# Mutations in a minibinder directed at a hemerythrin domain-containing protein

The target was a hemerythrin domain-containing protein from Bacillota.

Target sequence: MDVLQEIKKEHDEFRTLIKKIEDAKGSQKKELFEELYAKLIGHHESEEHVLFTDVKRKSDEKGKDVVMEMIEEHSLAAYQFSVIQKTAIDNETWDAKFSVLKEVLTHHMDEEESELFKQAKKVLDKEE

Starting binder sequence: DDDDEDERRRLIRPLRRLRWALLFAISARGGSADEEGAARARKFIDENPDRARELEEAIDRGRLTPESIEGLSQDELAAAVQLATDRIAELEAQ

Here is the predicted structure of the unmutated complex.
């Protein structure tokens, strides 16, 4: 299923970008963070409007629960993005806030690649 | 086995969300749940068993809400993160 392979590829790009942000300083760190935000917003919006909608519609209660968990995690990440965006890059709390965002995003991508992909393959095989 | 894994996920999900809410609160104050933070949390739990029990009961009963989280001290937040982490690990080990 080509869409799942593309999602995994984008996730790997996000994992790389997250590491670059952690290692960067000053204005470069802010630029990399804004790059992550822009890419991830589009990625999440595409997932919610296309993939998650289709999987939710065609799944039993288990699959619907998996989709709802993914949407909740998108919302939690969006919340923390907004908090970090309002935090000056040189504020002493910035790195701590980003560390929590990293934990949310990493867990989310891992669960999506395991549980949601499994459910998507179950219900979307013929329609890919 | 898929059914057992699904039930375990349903039990863990609210705990994970709570743990993240606690981490959001810690990070707003510049703290972290790194290895040093975990050690401090363990020390607080050991030194304050009645308070740790109250936090554990609040976690288990779902009574640790966003409003109540705002009222916790840094040490209490760190302890709550550790207690939620331990509960998740316990469920994952089943």
């Amino acid at each position: 299923m080509d869409v799942l392979q593309e999602i995994k590829k984008e996730h790997d790009e996000f994992r790389t970008l997250i590491k670059k942000i952690e290692d960067a300083k000053g204005s470069q760190k802010k630029e990399l963070f804004e790059e992550l935000y822009a890419k991830l917003i589009g990625h999440h919006e595409s997932e919610e409007h296309v993939l998650f909608t289709d999987v939710k519609r065609k799944s039993d209660e288990k699959g619907k629960d998996v989709v709802m968990e993914m949407i909740e995690e998108h919302s939690l990440a969006a919340y923390q993005f907004s908090v970090i965006q309002k935090t000056a890059i040189d504020n002493e709390t910035w790195d701590a806030k980003f560390s929590v965002l990293k934990e949310v995003l990493t867990h989310h991508m891992d669960e999506e690649e395991s549980e949601l992909f499994k459910q998507a393959k179950k219900v979307l095989d013929k329609e890919e | 086995d898929d059914d057992d894994e699904d039930e375990r996920r349903r039990l863990i999900r609210p705990l994970r969300r709570l743990r993240w809410a606690l981490l959001f609160a810690i990070s707003a104050r510049g703290g972290s749940a790194d290895e040093e933070g975990a050690a401090r949390a363990r020390k607080f739990i050991d030194e304050n068993p009645d308070r740790a029990r109250e936090l554990e009961e609040a976690i288990d009963r779902g009574r640790l809400t966003p409003e109540s989280i705002e009222g916790l001290s840094q040490d209490e937040l760190a302890a709550a993160v550790q207690l939620a982490t331990d509960r998740i690990a316990e469920l994952e080990a089943q």

All structures and binding outcomes described here came from computational prediction, and none was measured.

1. The first mutant combined R13I, R16L and A28E, all in the binder's first helix, and its predicted effect was strongly negative. In the starting design, R13 had formed a salt bridge with target E72, while R16 had paired with target E69 and hydrogen-bonded to H107. The mutant could not be placed reliably on the target. Removing positive charges from an acidic surface, while adding a glutamate near the interface, plausibly cost it electrostatic attraction.

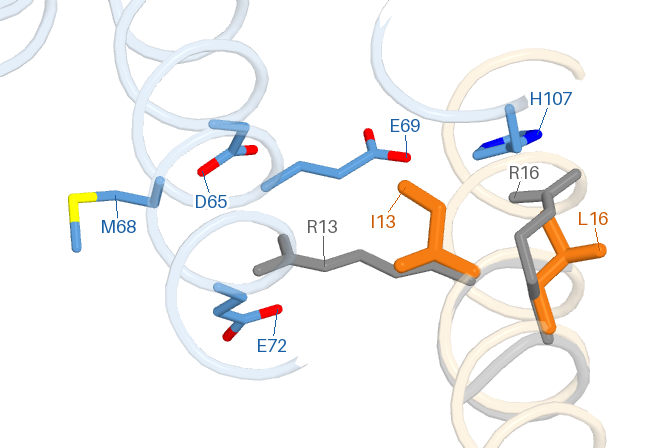
R13I and R16L laid onto the earlier pose near target E69, E72 and H107, with old side chains gray, new ones orange and target residues blue. Only one of the repeated predictions is pictured each time, with dashes for its possible hydrogen bonds; a bond that most other predictions lack is treated as absent in the text.

2. With R13K, W20F and A84V, the binder came out far behind the starting design in the prediction. K13 kept none of the arginine's contacts with target E69 and E72. F20 still lay against target L76, V104 and H107 but no longer reached E73, and binder S27 traded target A96 and K97 for a hydrogen bond to Q80. V84, in the fourth helix, made no lasting target contact. These modest changes did not clearly account for so large a setback.

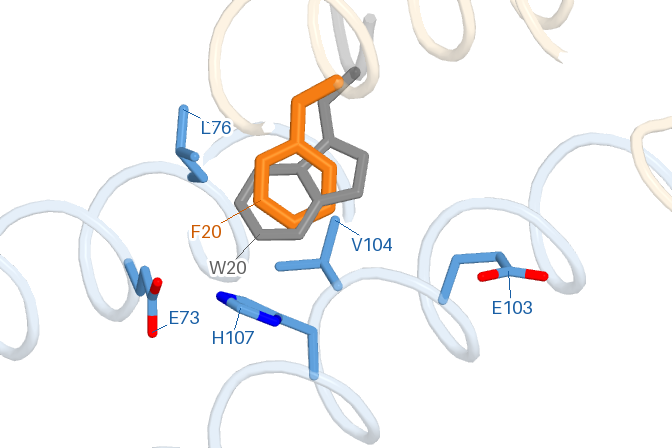
W20F beside target E73, L76, V104 and H107.

3. Tyrosines were introduced through R13Y, R19Y and W20Y, with a large negative predicted effect. No dependable binding arrangement emerged. The mutant had given up the charges that paired R13 with target E72 and R19 with target E103, and tyrosine, although able to form hydrogen bonds, cannot replace a salt bridge. The share due to position 20 could not be separated.

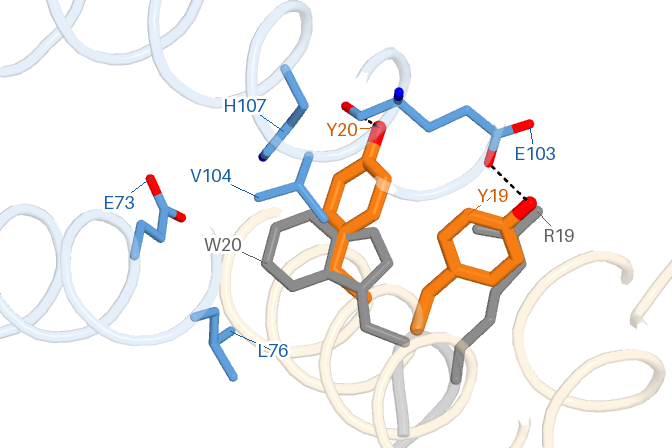
W20Y and R19Y near target L76, E103, V104 and H107.

4. R13K, F24V and A28V together came out behind in the prediction. Binder F24 had nestled among target Y79, Q80, V100 and V104, whereas the smaller valine reached only Q80. The binder shifted: V28 met target V83 and K13 paired with E69 and E111, but binder D6 lost its salt bridge to target K62. The new contacts apparently did not make up for the lost aromatic packing and the displacement.

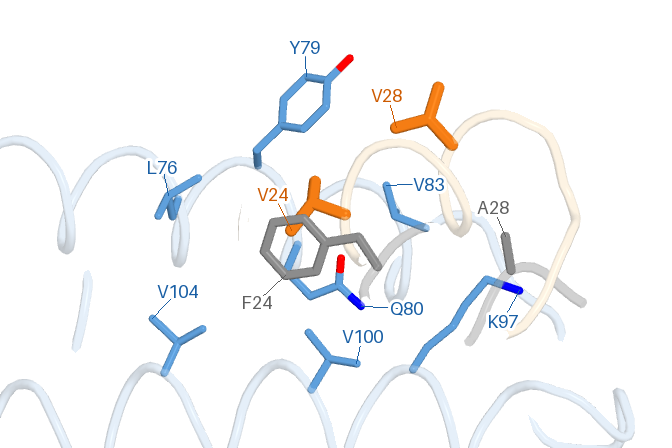
F24V and A28V near target Y79, Q80, V83, V100 and V104.

5. The predicted effect of W20L, T65S and V81L was sharply negative, and the binder's placement became uncertain. Only W20 had been a steady part of the interface, covering target E73, L76, V104 and H107. Leucine is hydrophobic but lacks a broad, flat face, which made it the likeliest cause, although the loop and fourth-helix mutations could have acted through the fold.

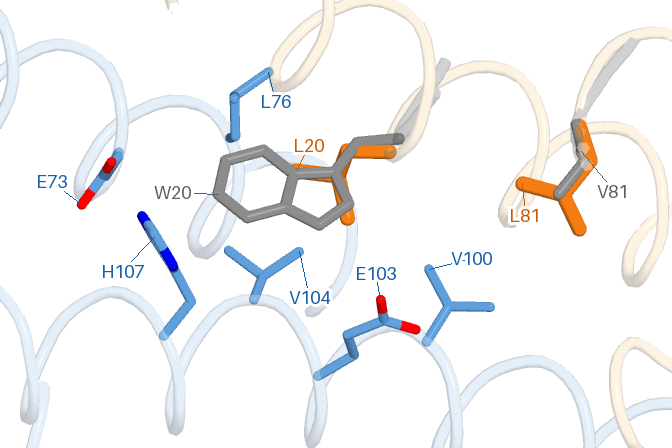
W20L and V81L laid onto the earlier pose, with target L76, V104 and H107.

6. A mutant carrying R13K, W20F and S32G came out ahead in the prediction and became the running best. K13 formed a salt bridge with target D65 and rested against E69, while F20 held target L76, V104 and H107. Binder R16 gained a salt bridge to target E111, and the loop residue G32 grazed target A96, S99 and V100. Mutant 2 had shared R13K and W20F, so the difference lay in adding S32G, omitting A84V, or both. Glycine's backbone freedom may have let the loop settle closer to the target.

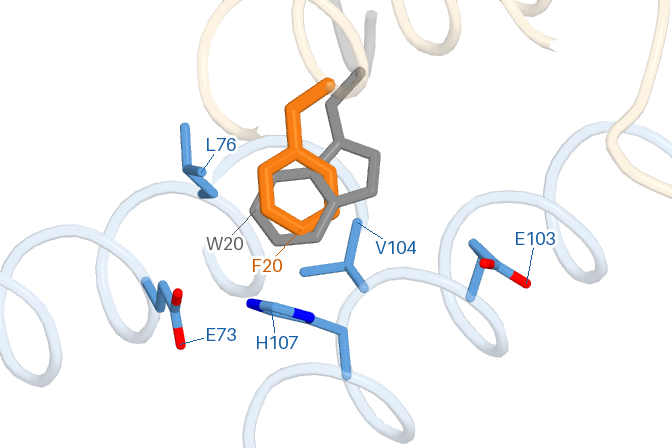
W20F with target L76, E103, V104 and H107.

7. Adding E5D, R9K and F20Y to the running best had a negative predicted effect. The shorter D5 lost the salt bridge that E5 had made with target K118. K9 paired with target E115 in place of D65 and E69, and binder K13 also let go of D65. Y20 gained target E73 but left H107. Both the rearranged charges and the added hydroxyl could have contributed.

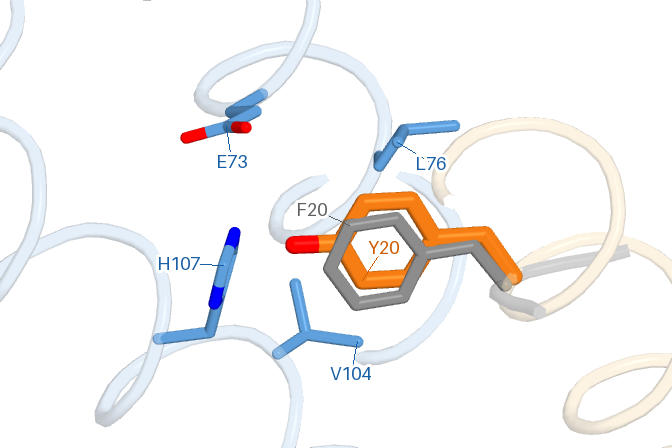
F20Y among target E73, L76, V104 and H107.

8. D6N, F20L and F24Y left the binder far behind in the prediction, without a trustworthy position on the target. D6N removed the charge that had paired with target K62. The other mutations altered both phenylalanines on the hydrophobic patch around target L76 and V104, taking away one ring and adding a hydroxyl to the other. That hydroxyl may have been hard to accommodate where F24 had fitted snugly.

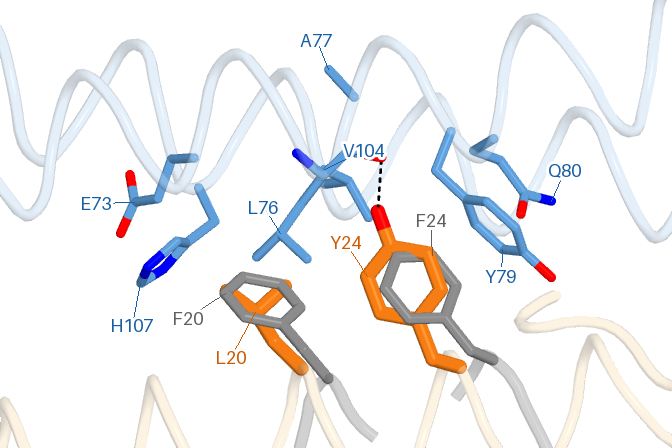
F24Y and F20L near target L76, Y79, Q80, V104 and H107.

9. For R61S, Q74M and V81T, the predicted effect was positive, and all were carried into the new running best. These positions, in the binder's third and fourth helices, made no persistent contact with the target before or after. The contacts therefore did not explain the gain, though an indirect effect on the binder's fold was possible.

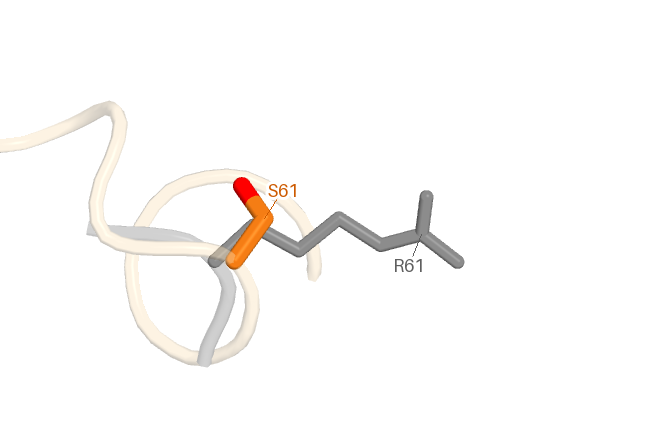
R61S, with no target residue close enough to be drawn.

10. The combination of R17K, F20L and L23Y came out behind the running best in the prediction. K17 paired with target E69 where R17 had paired with E72, and Y23 added target V100 to the existing contact with E103. L20, however, lost target L76, and binder E5 lost its salt bridge to target K118. Extra bulk at position 23 apparently did not offset these losses.

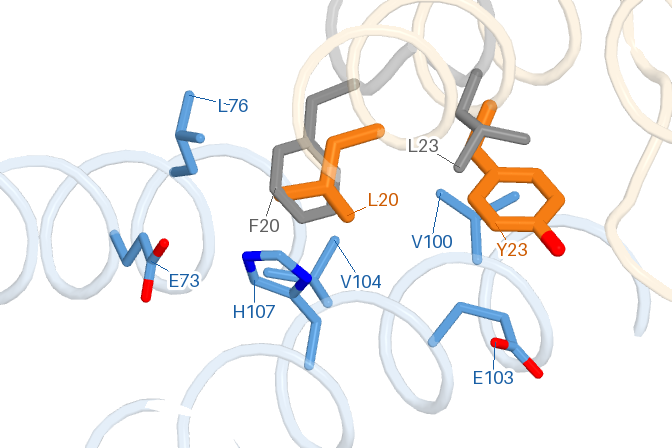
F20L and L23Y near target L76, V100, E103, V104 and H107.

11. A strongly negative predicted effect followed K13A, R19A and L23M, and no convincing complex was obtained. K13 had paired with target D65, while R19 had both paired with and lain along target E103, which L23 also touched. The alanines removed charge and reach at separate points along the helix, probably a greater disturbance than exchanging leucine for methionine.

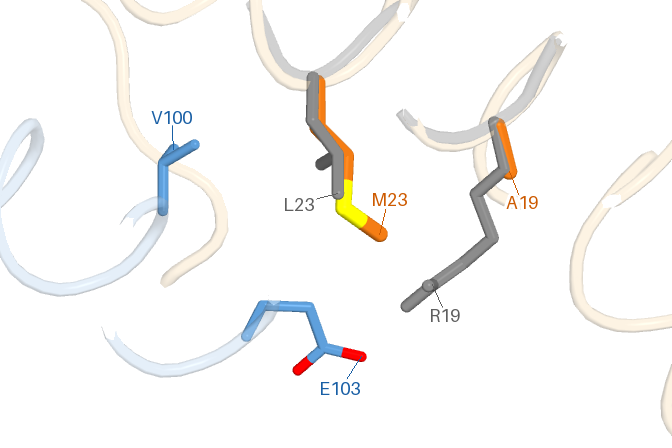
L23M and R19A laid onto the earlier pose beside target V100 and E103.

12. L11E, K13R and E47D came out about level in the prediction and were not kept. R13 formed a salt bridge with target E69, replacing the lysine's bridge to D65, while binder positions 11 and 47 stayed out of the interface. Here either long, positive side chain seemed able to find an acidic partner from position 13.

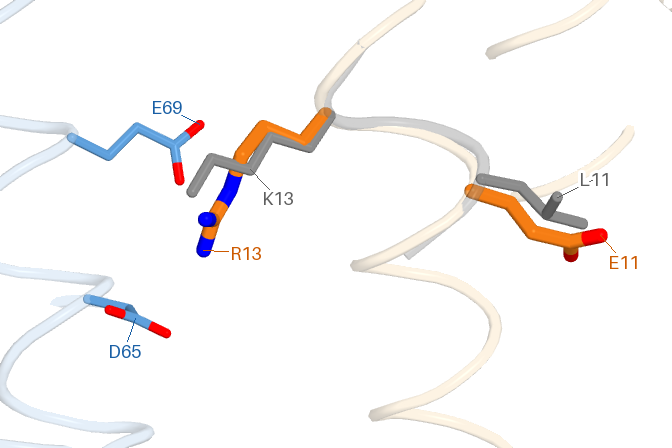
K13R and L11E, with target D65 and E69.

13. With K13Q, R19L and L23V, the mutant fell far behind in the prediction. The binder adopted a different pose, with Q13 against target D2, L19 against V50, and V23 against E45 and S46. As in mutant 11, the salt bridges to target D65 and E103 were gone, suggesting that these charges had helped to hold the helix at its site.

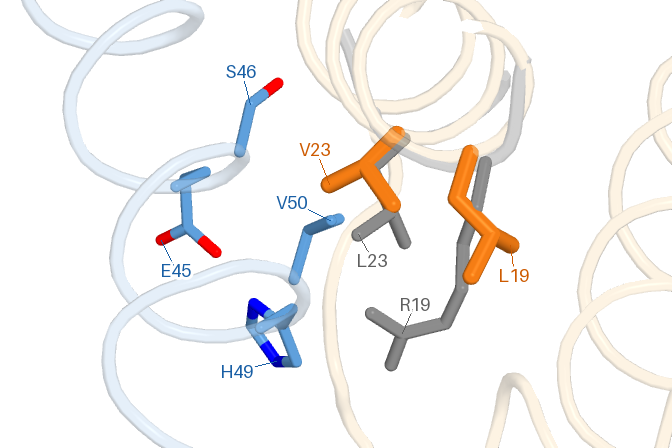
L23V and R19L, with the old binder laid onto the new pose, near target E45, S46, H49 and V50.

14. R16N, F24N and S61R had a large negative predicted effect. N16 lost the salt bridge to target E111 and only brushed H107. N24 was barely within reach of target L76, Y79 and Q80 and lost V100 and V104 altogether, as might be expected of a small polar group in a largely hydrophobic site. S61R restored the starting residue away from the interface. The missing ring was a likely cause, but it was not tested alone.

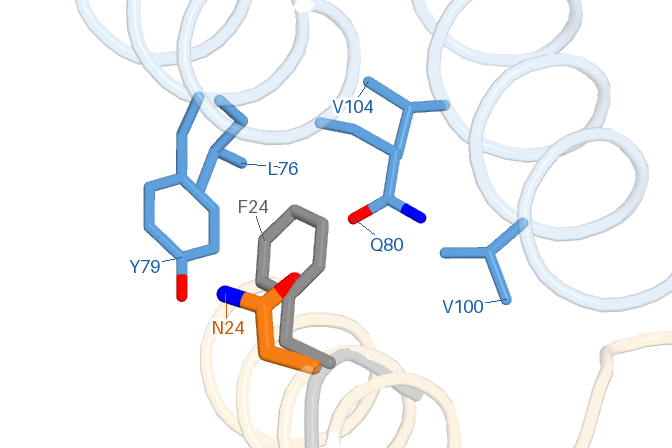
F24N facing target L76, Y79, Q80, V100 and V104.

15. The mutant bearing R9G, F20E and A33P came out far behind in the prediction, and its docking was unresolved. Glycine removed the salt bridges from R9 to target D65 and E69 and tends to weaken helices. Glutamate put a negative charge where F20 had covered target L76 and V104, near E73 and E103. Proline, which has no backbone NH, may have disrupted the hydrogen bond from the backbone of loop residue A33 to target S99.

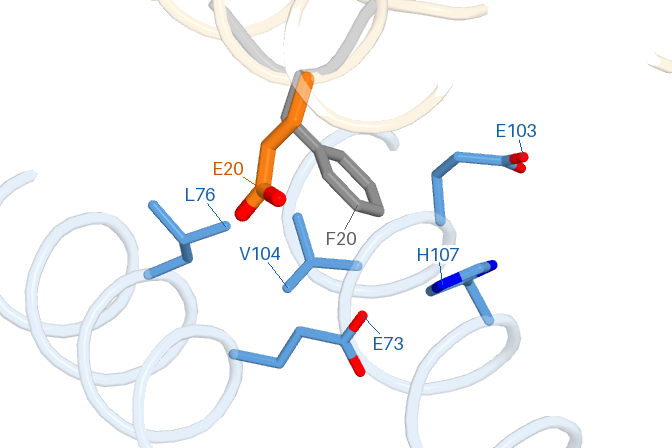
F20E laid onto the earlier pose among target E73, L76, E103, V104 and H107.

16. For R9H, F24H and D34E, the predicted effect was again heavily negative, with no reliable placement. Histidine is mostly uncharged at neutral pH, so H9 was unlikely to preserve the salt bridges to target D65 and E69. H24 retained a ring, but a smaller and more polar one, probably a poor match for target L76, V100 and V104. Binder D34 had only skimmed target S99 from the loop.

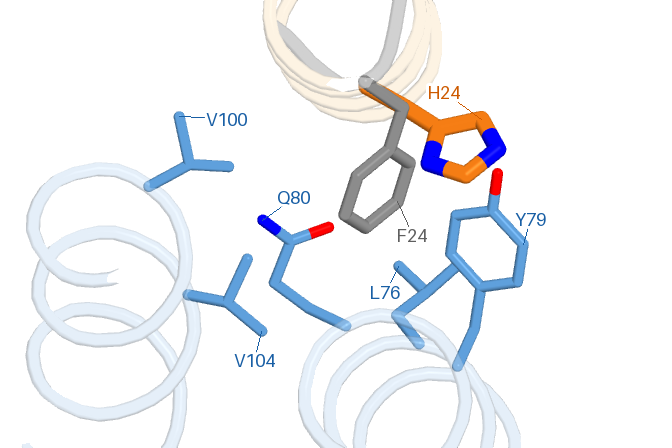
H24 from F24H laid onto the earlier pose near target L76, Y79, Q80, V100 and V104.

17. R9N, R16T and F20K put the binder behind in the prediction. N9 gave up target D65 and E69 and scarcely reached E115, while T16 kept target H107 but lost E111. K20 formed a salt bridge with target E73 at the expense of packing against L76, V104 and H107, and binder F24 lost target V100. An ion pair at the edge of the hydrophobic patch seemed a poor exchange for covering it.

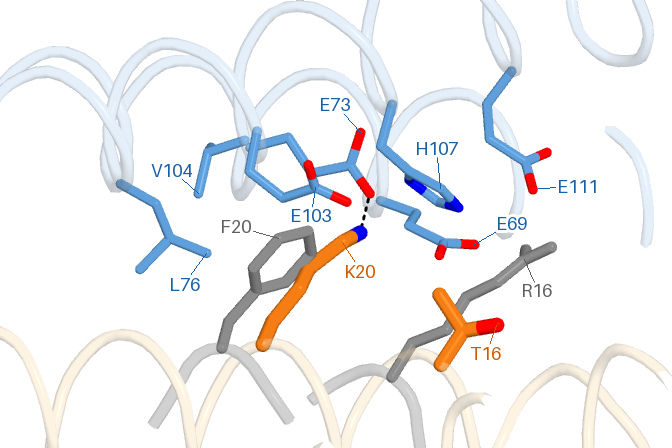
F20K and R16T near target E73, L76, V104, H107 and E111.

18. The predicted effect of D1N, R9W and R16N was positive, and this mutant became the running best. In place of the arginine's salt bridges, W9 spread across target K62, V66, E69, E111 and E115 and hydrogen-bonded to D65. An indole ring can cover a valine and the aliphatic stems of charged residues while donating a hydrogen bond, which plausibly explained the gain, although R9W was not isolated. N16 stayed against target H107 without the bridge to E111, and N1 remained clear of the target. R16N had also appeared in mutant 14, so it was evidently tolerable in at least one setting.

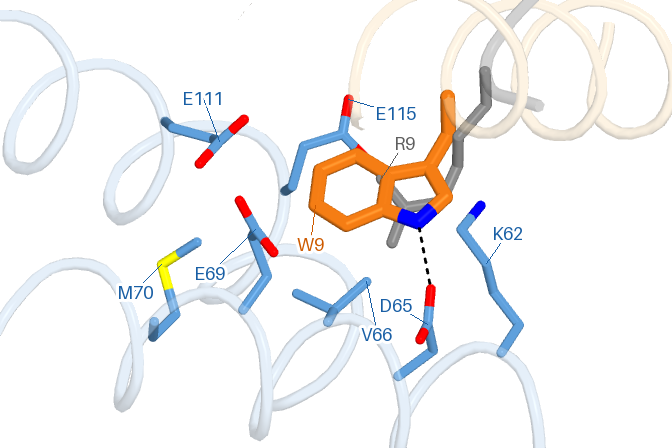
R9W among target K62, D65, V66, E69, E111 and E115.

19. N16L, F20I and L23V came out far behind in the prediction, and the binder no longer had a well-defined position. N16 had touched target H107, F20 had covered target L76, E103, V104 and H107, and L23 had reached target V100 and E103. Isoleucine and valine branch close to the backbone, reach less far and suit helices less well than the residues they replaced, so the central packing had probably loosened.

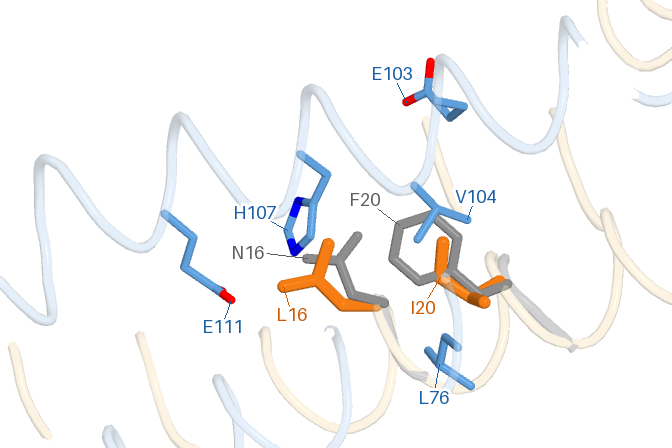
F20I and N16L laid onto the earlier pose near target L76, E103, V104 and H107.

The best design overall was mutant 18, which came out far ahead of the start in the prediction and had a confidently modelled interface. It carried D1N, R9W, R13K, R16N, W20F, S32G, R61S, Q74M and V81T.

Final binder sequence: NDDDEDERWRLIKPLNRLRFALLFAISARGGGADEEGAARARKFIDENPDRARELEEAIDSGRLTPESIEGLSMDELAAATQLATDRIAELEAQ

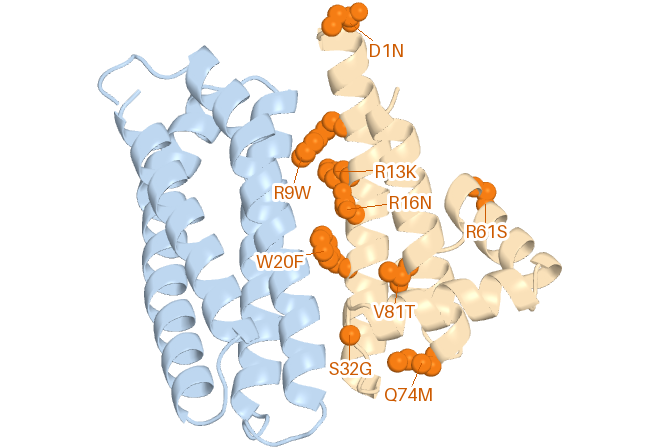
The whole final complex, with the target pale blue, the binder pale orange and side chains that differ from the start as orange spheres.

Against this target, the predictions favored a binder whose first helix combined aromatic anchors with well-placed charges. F20 and F24 covered the patch formed by target L76, Y79, Q80, V100, V104 and H107, with L23 alongside at V100 and E103. W9 supplied another anchor around target V66. Long, positive side chains were favored at binder positions 13, 17 and 19, facing target D65, E69, E72 and E103, while binder E5 and D6 met target K118 and K62. Position 16 could be a small polar residue against target H107, at least alongside W9. The loop containing G32 and A33 lay close to target S99 and V100.

The predictions disfavored mutants with aliphatic, charged or tyrosine side chains at position 20, any tested replacement of F24, uncharged residues at 13 or 19, or leucine at 16. Because mutations were always made in groups, these preferences were inferred from recurring patterns and were not established for any single residue.